A nanobody against a Flavobacteriales family 2 glycosyltransferase

The starting design was a nanobody that sat with all three CDRs against a loop-rich surface of a glycosyltransferase family 2 protein from Flavobacteriales. Nothing here was measured: the structures were predicted, and each effect on binding was a computed judgment of the modelled interface.

The target, possibly one domain of the full protein: MLSILIPVYNYAVSSLVEIVYKQALECNIPFEIICLDDASQFFLSENQKINQLKNTTYFILDKNIGRSAIRNLLARKAVYENLLFLDADTIPVTGNFISNCPRLY

The starting nanobody: QVQLVESGGGLVQAGGSLRLSCAASGFTFYRSIMGWYRQAPGKEREFVAAIQVITGTTYYADSVKGRFTISRDNAKNTVYLQMNSLKPEDTAVYYCAVIQPYRSSDPSSDNYWGQGTQVTVSS

Predicted structure:
């Protein structure tokens, strides 16, 4: 059971999340994807598309709290014991880390 | 060391076009957010346009939507700003920037900036 946690600041992550979502579905495990946006100026509309996916949430904070604080907040919001942090600028390639999901069981 | 070198500024009549270039080095270009800002005399520096290099996703200030187009050439590590239908209000120094994709509570002053290029739009 896996919580995928993505801190976001001024970065479009909708494509990353769609790829990660597809890979997580293929693992056939309970999962969630939580994106917290640290009060970005850019790409808000693009990132809102993420909320169309099941088990996935994109939420915009009302003010910037910084990288350390938002990672702690993401960890507190996670409902599963296995946490996977992804940087917003992660390059999604087929089979990278979600393909290792049997090791998470 | 991050280096940003702008070019393509100049004098143009209202309704005209200019294309700005920004050659970038000293950082991982393909993972970056590149942007253009401008500063008119006596005003604060204001956002114009941004591009996420890896995806080509763009964002524009309302004042330039439909007139300006930001683009990039990954082979040349270069970002462009095509400025069409120029108005006298577009007169400013235009700055290329690397927009930090994440920072703590610091303000936007942590961006890396070029030296700027002057754009003057005459009536």
């Amino acid at each position: 059971m896996l919580s995928i946690l993505i801190p976001v600041y001024n970065y479009a992550v909708s494509s990353l999340v769609e790829i990660v979502y597809k890979q997580a579905l293929e693992c056939n495990i309970p999962f969630e994807i939580i994106c917290l946006d640290d009060a970005s100026q850019f790409f808000l509309s693009e990132n809102q598309k993420i909320n169309q996916l099941k088990n996935t949430t994109y939420f915009i904070l009302d003010k910037n709290i910084g990288r350390s604080a938002i990672r702690n907040l993401l960890a507190r919001k996670a409902v599963y014991e296995n946490l996977l942090f992804l940087d917003a600028d992660t390059i999604p390639v087929t089979g990278n880390f979600i393909s290792n999901c049997p090791r998470l069981y | 060391q991050v280096q940003l070198v702008e070019s393509g500024g100049g004098l143009v009549q209202a309704g005209g076009s200019l294309r700005l270039s920004c050659a970038a080095s000293g950082f991982t270009f393909y993972r970056s957010i590149m942007g253009w800002y401008r500063q008119a005399p006596g005003k604060e520096r204001e956002f114009v346009a941004a591009i996420q290099v890896i995806t080509g996703t763009t964002y524009y200030a309302d004042s330039v939507k439909g007139r300006f187009t930001i683009s990039r050439d990954n082979a040349k590590n270069t970002v462009y700003l095509q400025m069409n239908s120029l108005k006298p209000e577009d007169t400013a120094v235009y700055y290329c920037a690397v927009i930090q994709p994440y920072r703590s509570s610091d303000p936007s002053s942590d961006n890396y900036w070029g030296q700027g290029t002057q754009v003057t739009v005459s009536s």

Numbering runs sequentially along each chain, with no antibody scheme. In CDR1, Tyr30 and Arg31 lay against target Ile91, the Arg31 backbone hydrogen-bonded to target Tyr11, and Ile33 met target Tyr11 and Phe43. In CDR2, Gln52 bonded to the backbone of target Ala12. Binder Phe47, Ala50, Tyr59 and Ile99 gathered around target Phe42, while Tyr102 in CDR3 reached in among target Pro7, Tyr9, Asp38, Gly66 and Arg67. This design was the first baseline.

The first candidate carried I54Y in CDR2, where the isoleucine rested on target Ile91. It ranked about the same, and the baseline stayed. The tyrosine kept that contact, while binder Arg31 gained a hydrogen bond to the backbone of target Asp89 and binder Ala50 left target Phe42. The larger ring apparently fitted without finding anything new.

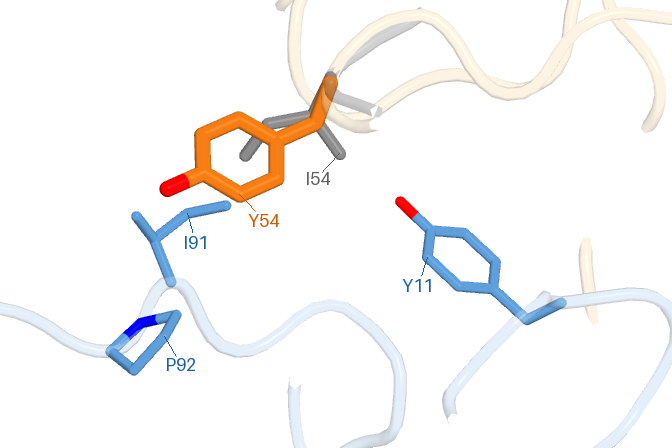
I54Y beside target Tyr11, Ile91 and Pro92, with the old side chain gray, the new one orange and target residues blue. Only one of the repeated predictions is pictured each time, with dashes for its possible hydrogen bonds; the text counts only contacts that most of the models share.

Next, R31P changed the CDR1 arginine that met target Tyr11 and Ile91, and S105Y changed a CDR3 serine with no steady partner. This candidate ranked far worse and could not be placed reliably on the target. Proline lacks a backbone NH and restricts loop shape, which may have disturbed CDR1, though the two mutations were not separated.

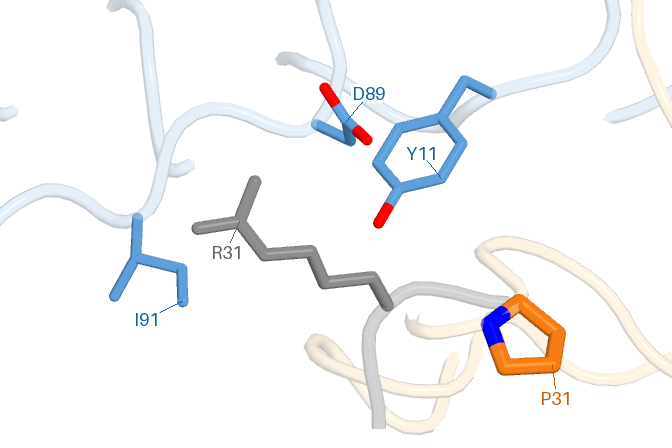
R31P, with the variant laid onto the earlier design's pose, near target Tyr11, Asp89 and Ile91.

R31W alone put an indole in place of the same arginine beside target Ile91. The ranking was far worse, with no dependable pose. Tryptophan can still make backbone hydrogen bonds, so its rigid bulk or the lost positive charge near target Asp89 was the likelier problem.

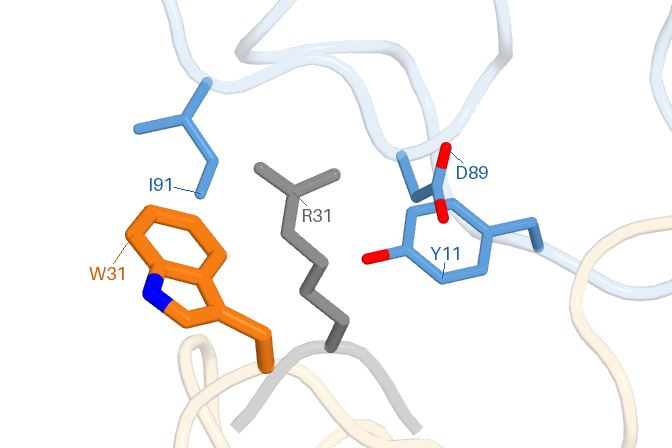
R31W with target Tyr11, Asp89 and Ile91.

Another candidate combined R31F and S105Y with Y59H, at the CDR2 tyrosine covering target Phe42 and Phe43. It ranked far worse, and its placement was uncertain. No one mutation could be blamed, but all three candidates lacking binder Arg31 had fared alike.

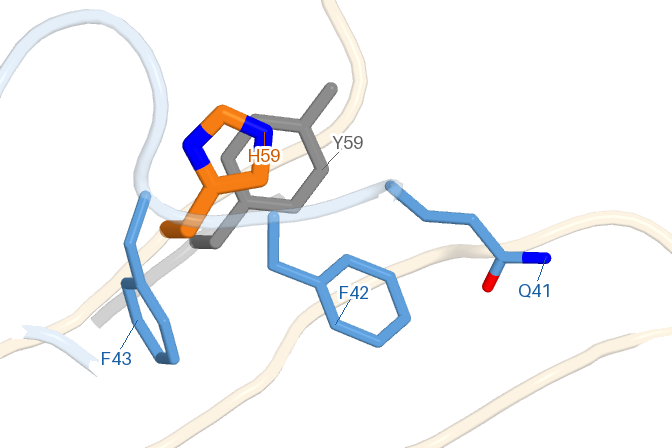
Y59H near target Gln41, Phe42 and Phe43.

T57V exchanged a hydroxyl for a methyl on a CDR2 residue touching target Ala12 and Phe43. The ranking hardly moved, and the mutation was not kept. Valine held both contacts and reached target Glu46, while binder Ala50 lost target Phe42. Its similar shape probably made it an even trade.

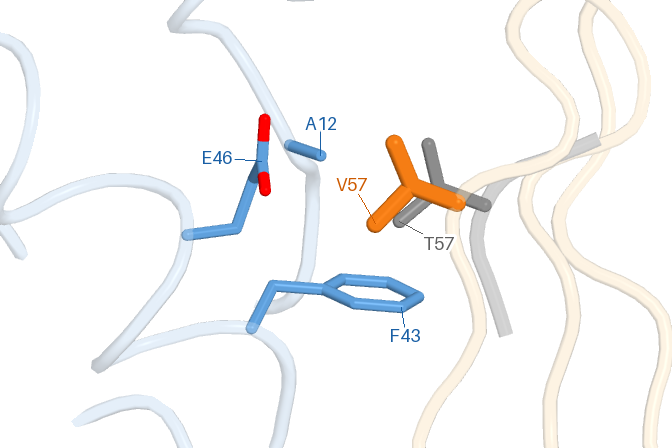
T57V among target Ala12, Phe43 and Glu46.

T58F, Y102E and R103T came together. Binder Thr58 had only grazed target Phe43, Tyr102 had hydrogen-bonded to target Asp38 amid its many neighbours, and Arg103 had leaned on target Tyr9. The candidate ranked worse and gave no trustworthy pose. Removing the ring and putting a negative charge near target Asp38 was a plausible cause, though not an isolated one.

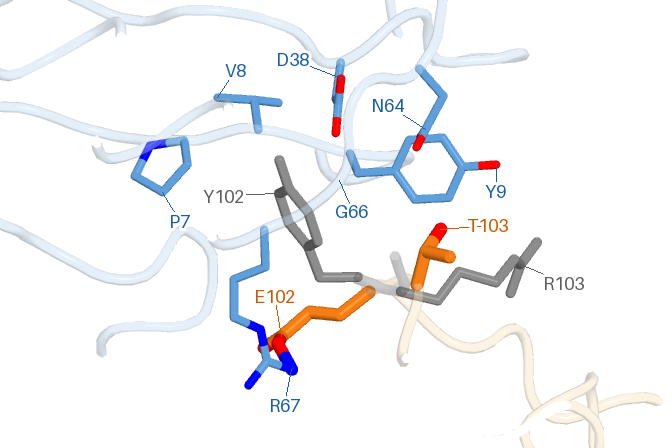
Y102E and R103T with target residues including Pro7, Tyr9, Asp38 and Arg67.

Y59N and Y102D replaced two binder tyrosines, one on target Phe42 and Phe43, the other beside target Asp38. This pair ranked worse. Asn59 kept both phenylalanine contacts and added a bond to the Phe43 backbone, but Asp102 only brushed target Tyr9 and Arg67, and binder Tyr30, Arg31 and Ala50 each lost a contact. A short acid seemed a poor substitute for the CDR3 ring.

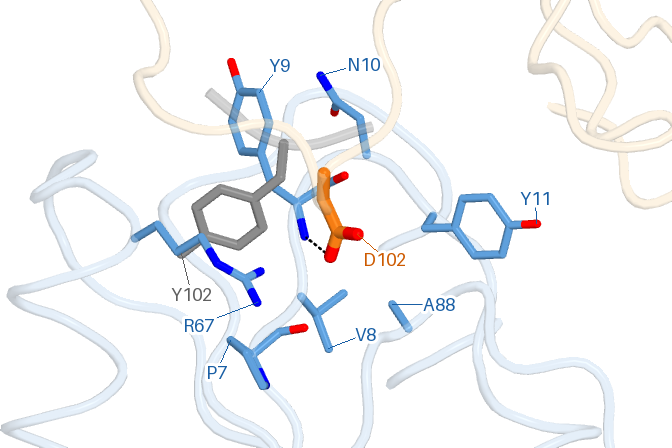
Y102D with target residues including Pro7, Tyr9 and Arg67.

I33M put a longer, unbranched side chain where CDR1 met target Tyr11 and Phe43. It ranked better and became the baseline. The nanobody shifted, leaving Met33 on Tyr11 alone and bringing binder Tyr37, Phe47 and Tyr59 onto target Phe42, Phe43 and Ala12, respectively. Binder Tyr30 and Arg31 lost their original contacts, so those were not indispensable. The gain probably came from the overall reseating.

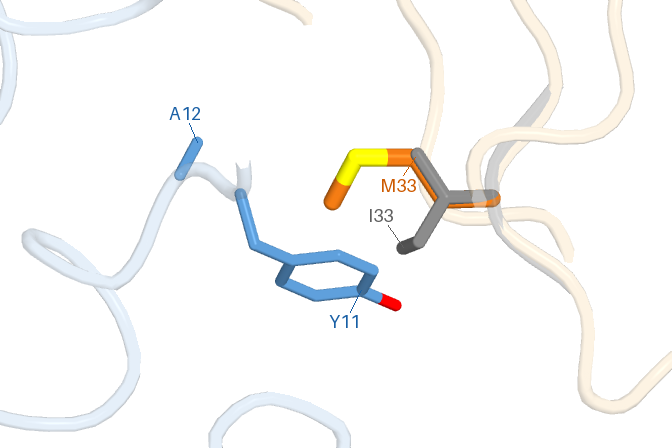
I33M, with the old binder laid onto the new pose, beside target Tyr11 and Ala12.

On that background came M33L, P101R and P107L. Met33 touched target Tyr11, while in CDR3 Pro101 touched target Tyr11 and Asp89 and Pro107 had no lasting contact. The result ranked far worse. The pose moved again, with Leu33 on target Phe42 and Arg101 on target Asn10 and Tyr11, and the new framework contacts of Tyr37 and Phe47 disappeared. Removing two prolines may also have loosened CDR3, but the causes could not be untangled.

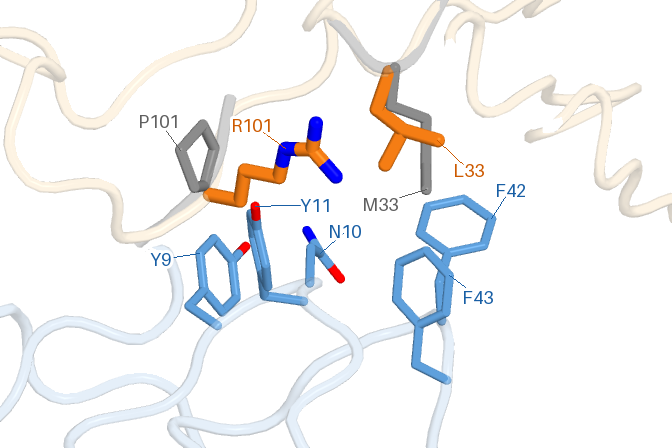
P101R and M33L, with the old binder laid onto the new pose, near target Tyr9, Asn10, Tyr11, Phe42 and Phe43.

T57S, P101F and R103G followed. In the baseline, Thr57 skimmed target Ser15, Pro101 lay on target Tyr11 and Asp89, and Arg103 had no steady partner. The candidate ranked better, and all three were carried forward. In a shifted pose, Ser57 met target Phe43, Phe101 spread over target Asn10, Tyr11 and Asp89, and the Gly103 backbone bonded to target Arg67. Binder Tyr30 and Arg31 re-engaged, while the contacts gained with I33M were lost. The ring's broad surface and glycine's flexibility may both have helped CDR3 settle.

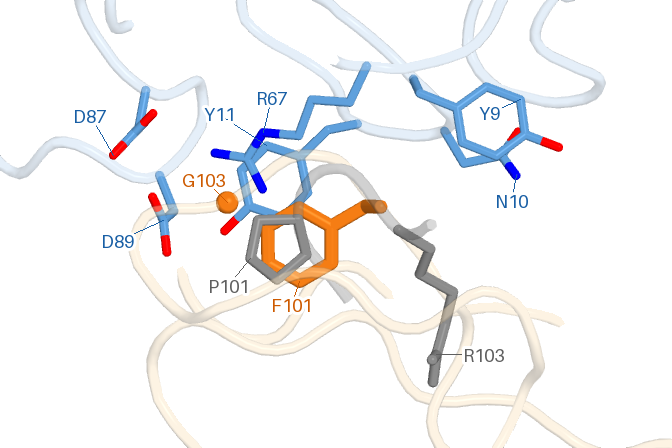
P101F and R103G with target Tyr9, Asn10, Tyr11, Arg67, Asp87 and Asp89.

Q100F changed a CDR3 glutamine lying against target Tyr9. Ranking better, it became the new baseline. Phenylalanine had the same partner, so the improvement presumably reflected a closer fit between two aromatic rings than the flexible, polar glutamine had offered.

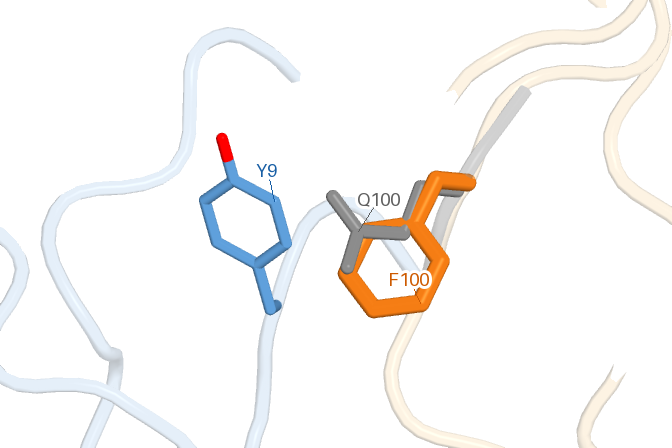
Q100F beside target Tyr9.

S105D introduced an acid where the CDR3 serine lightly touched target Asp89. There was no real change in rank, and serine stayed. The aspartate made no steady contact, which may explain why its charge was tolerated.

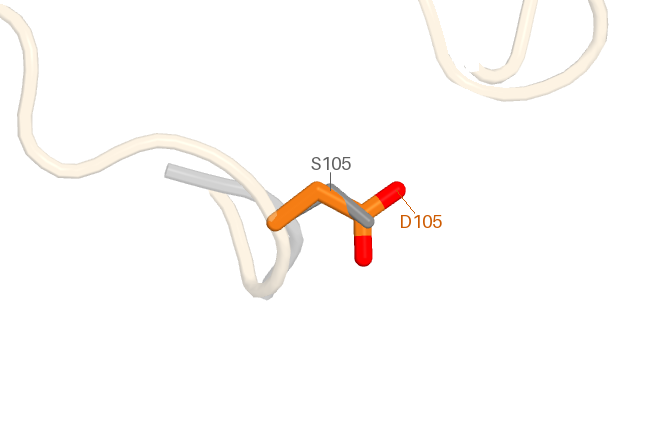
S105D, with no target residue close enough to be drawn.

Y30S removed the CDR1 ring resting on target Ile91, and P107V changed a CDR3 proline without a regular partner. The pair ranked level with the baseline and was set aside. Neither new residue held a contact, suggesting that binder Tyr30 contributed little.

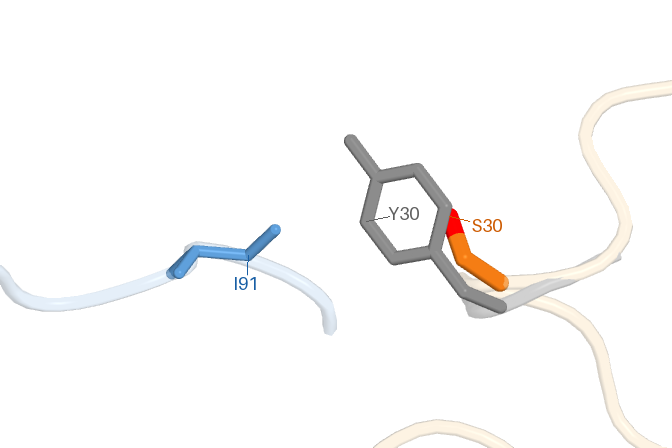
Y30S near target Ile91.

P107V was then paired with M33V, shortening a methionine that by now touched target Tyr11, Phe42 and Phe43. This candidate ranked better, and both mutations entered the baseline. Val33 kept Tyr11 and Phe43, binder Tyr59 gained target Phe43, and binder Arg31 formed a salt bridge with target Asp89 and a hydrogen bond to its backbone. Val107 stayed out of contact. The smaller residue at 33 may have let its neighbours settle, although M33V was never tested alone.

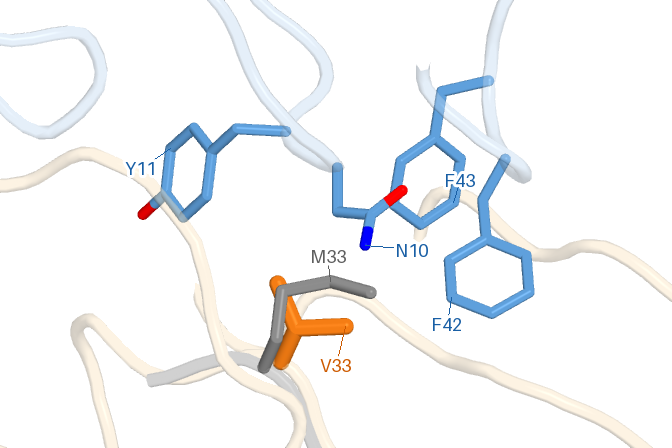
M33V among target Asn10, Tyr11, Phe42 and Phe43.

T58D and G103K added charges at a CDR2 threonine on the fringe of target Phe43 and at the glycine bonded to target Arg67. Together they ranked worse. Asp58 still grazed Phe43 and Lys103 kept the backbone bond, so the contacts did not explain the decline.

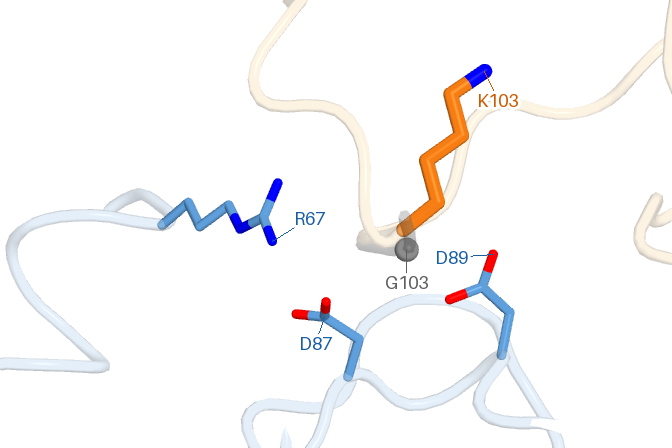
G103K with target Arg67, Asp87 and Asp89.

S57T, G103R and S104V altered three hydrogen-bonding residues. Ser57 touched target Phe43 and bonded to Glu46, Gly103 bonded to target Arg67, and Ser104 lay on target Asp87 while bonding to Asp89 through backbone and side chain. The candidate ranked far worse. Arg103 made salt bridges with both target aspartates, but the old hydrogen bonds at all three positions vanished, as did backbone bonds from binder Phe100 and Tyr102 to target Asn10 and Tyr9. The new charge pairs apparently could not repay the loss of that network.

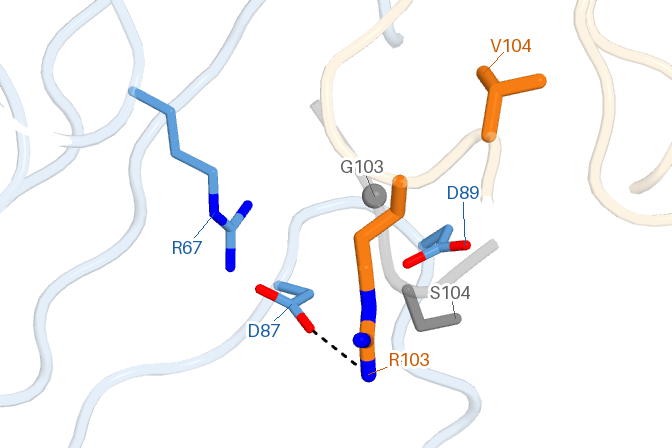
G103R and S104V near target Arg67, Asp87 and Asp89.

Y30S, F100E and F101P replaced three rings: Tyr30 on target Ile91, Phe100 on target Tyr9, and Phe101 across target Asn10, Tyr11 and Asp89. This combination ranked far worse. Ser30 made no steady contact, Glu100 scarcely reached Tyr9, and Pro101 kept only Tyr11. Binder Tyr102 and Gly103 also lost hydrogen bonds. Since Y30S had been tolerated earlier, the CDR3 mutations were the likely cause.

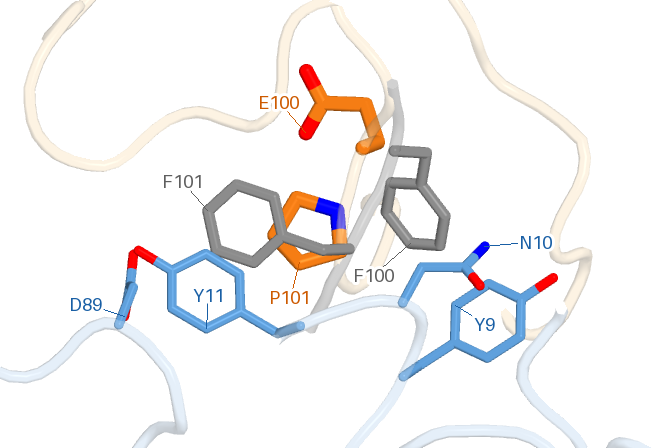
F101P and F100E with target Tyr9, Asn10, Tyr11 and Asp89.

The best design overall was therefore the baseline set by M33V and P107V. It differed from the start by I33V, T57S, Q100F, P101F, R103G and P107V, ranked far better, and had a confidently predicted interface.

Its sequence: QVQLVESGGGLVQAGGSLRLSCAASGFTFYRSVMGWYRQAPGKEREFVAAIQVITGSTYYADSVKGRFTISRDNAKNTVYLQMNSLKPEDTAVYYCAVIFFYGSSDVSSDNYWGQGTQVTVSS

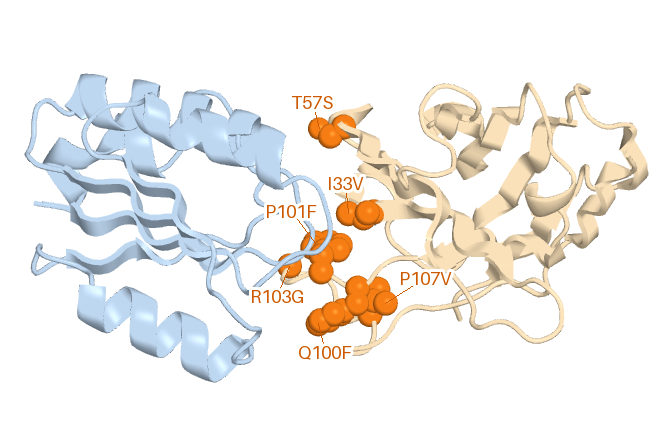
The whole final complex, with the target pale blue, the binder pale orange and side chains that differ from the start as orange spheres.

Against this target, the predictions favored an aromatic CDR3, with Phe100 on target Tyr9, Phe101 across target Asn10, Tyr11 and Asp89, and Tyr102 reaching target Asp38 and Arg67. After those rings they favored small residues, Gly103 and Ser104, hydrogen-bonded to target Arg67 and Asp89. In CDR1 they favored arginine at 31, paired with target Asp89, and a compact hydrophobic residue at 33 in the final pose. Binder Phe47, Tyr59 and Ile99 covered target Phe42, while Gln52 and Ser57 supplied hydrogen bonds to target Ala12 and Glu46. Binder positions 30, 54 and 105 appeared more forgiving. The changes to avoid, mostly judged from combined mutations, were proline or aromatics at 31, acids at 100 or 102, and larger residues at 103 and 104, even when they offered new salt bridges.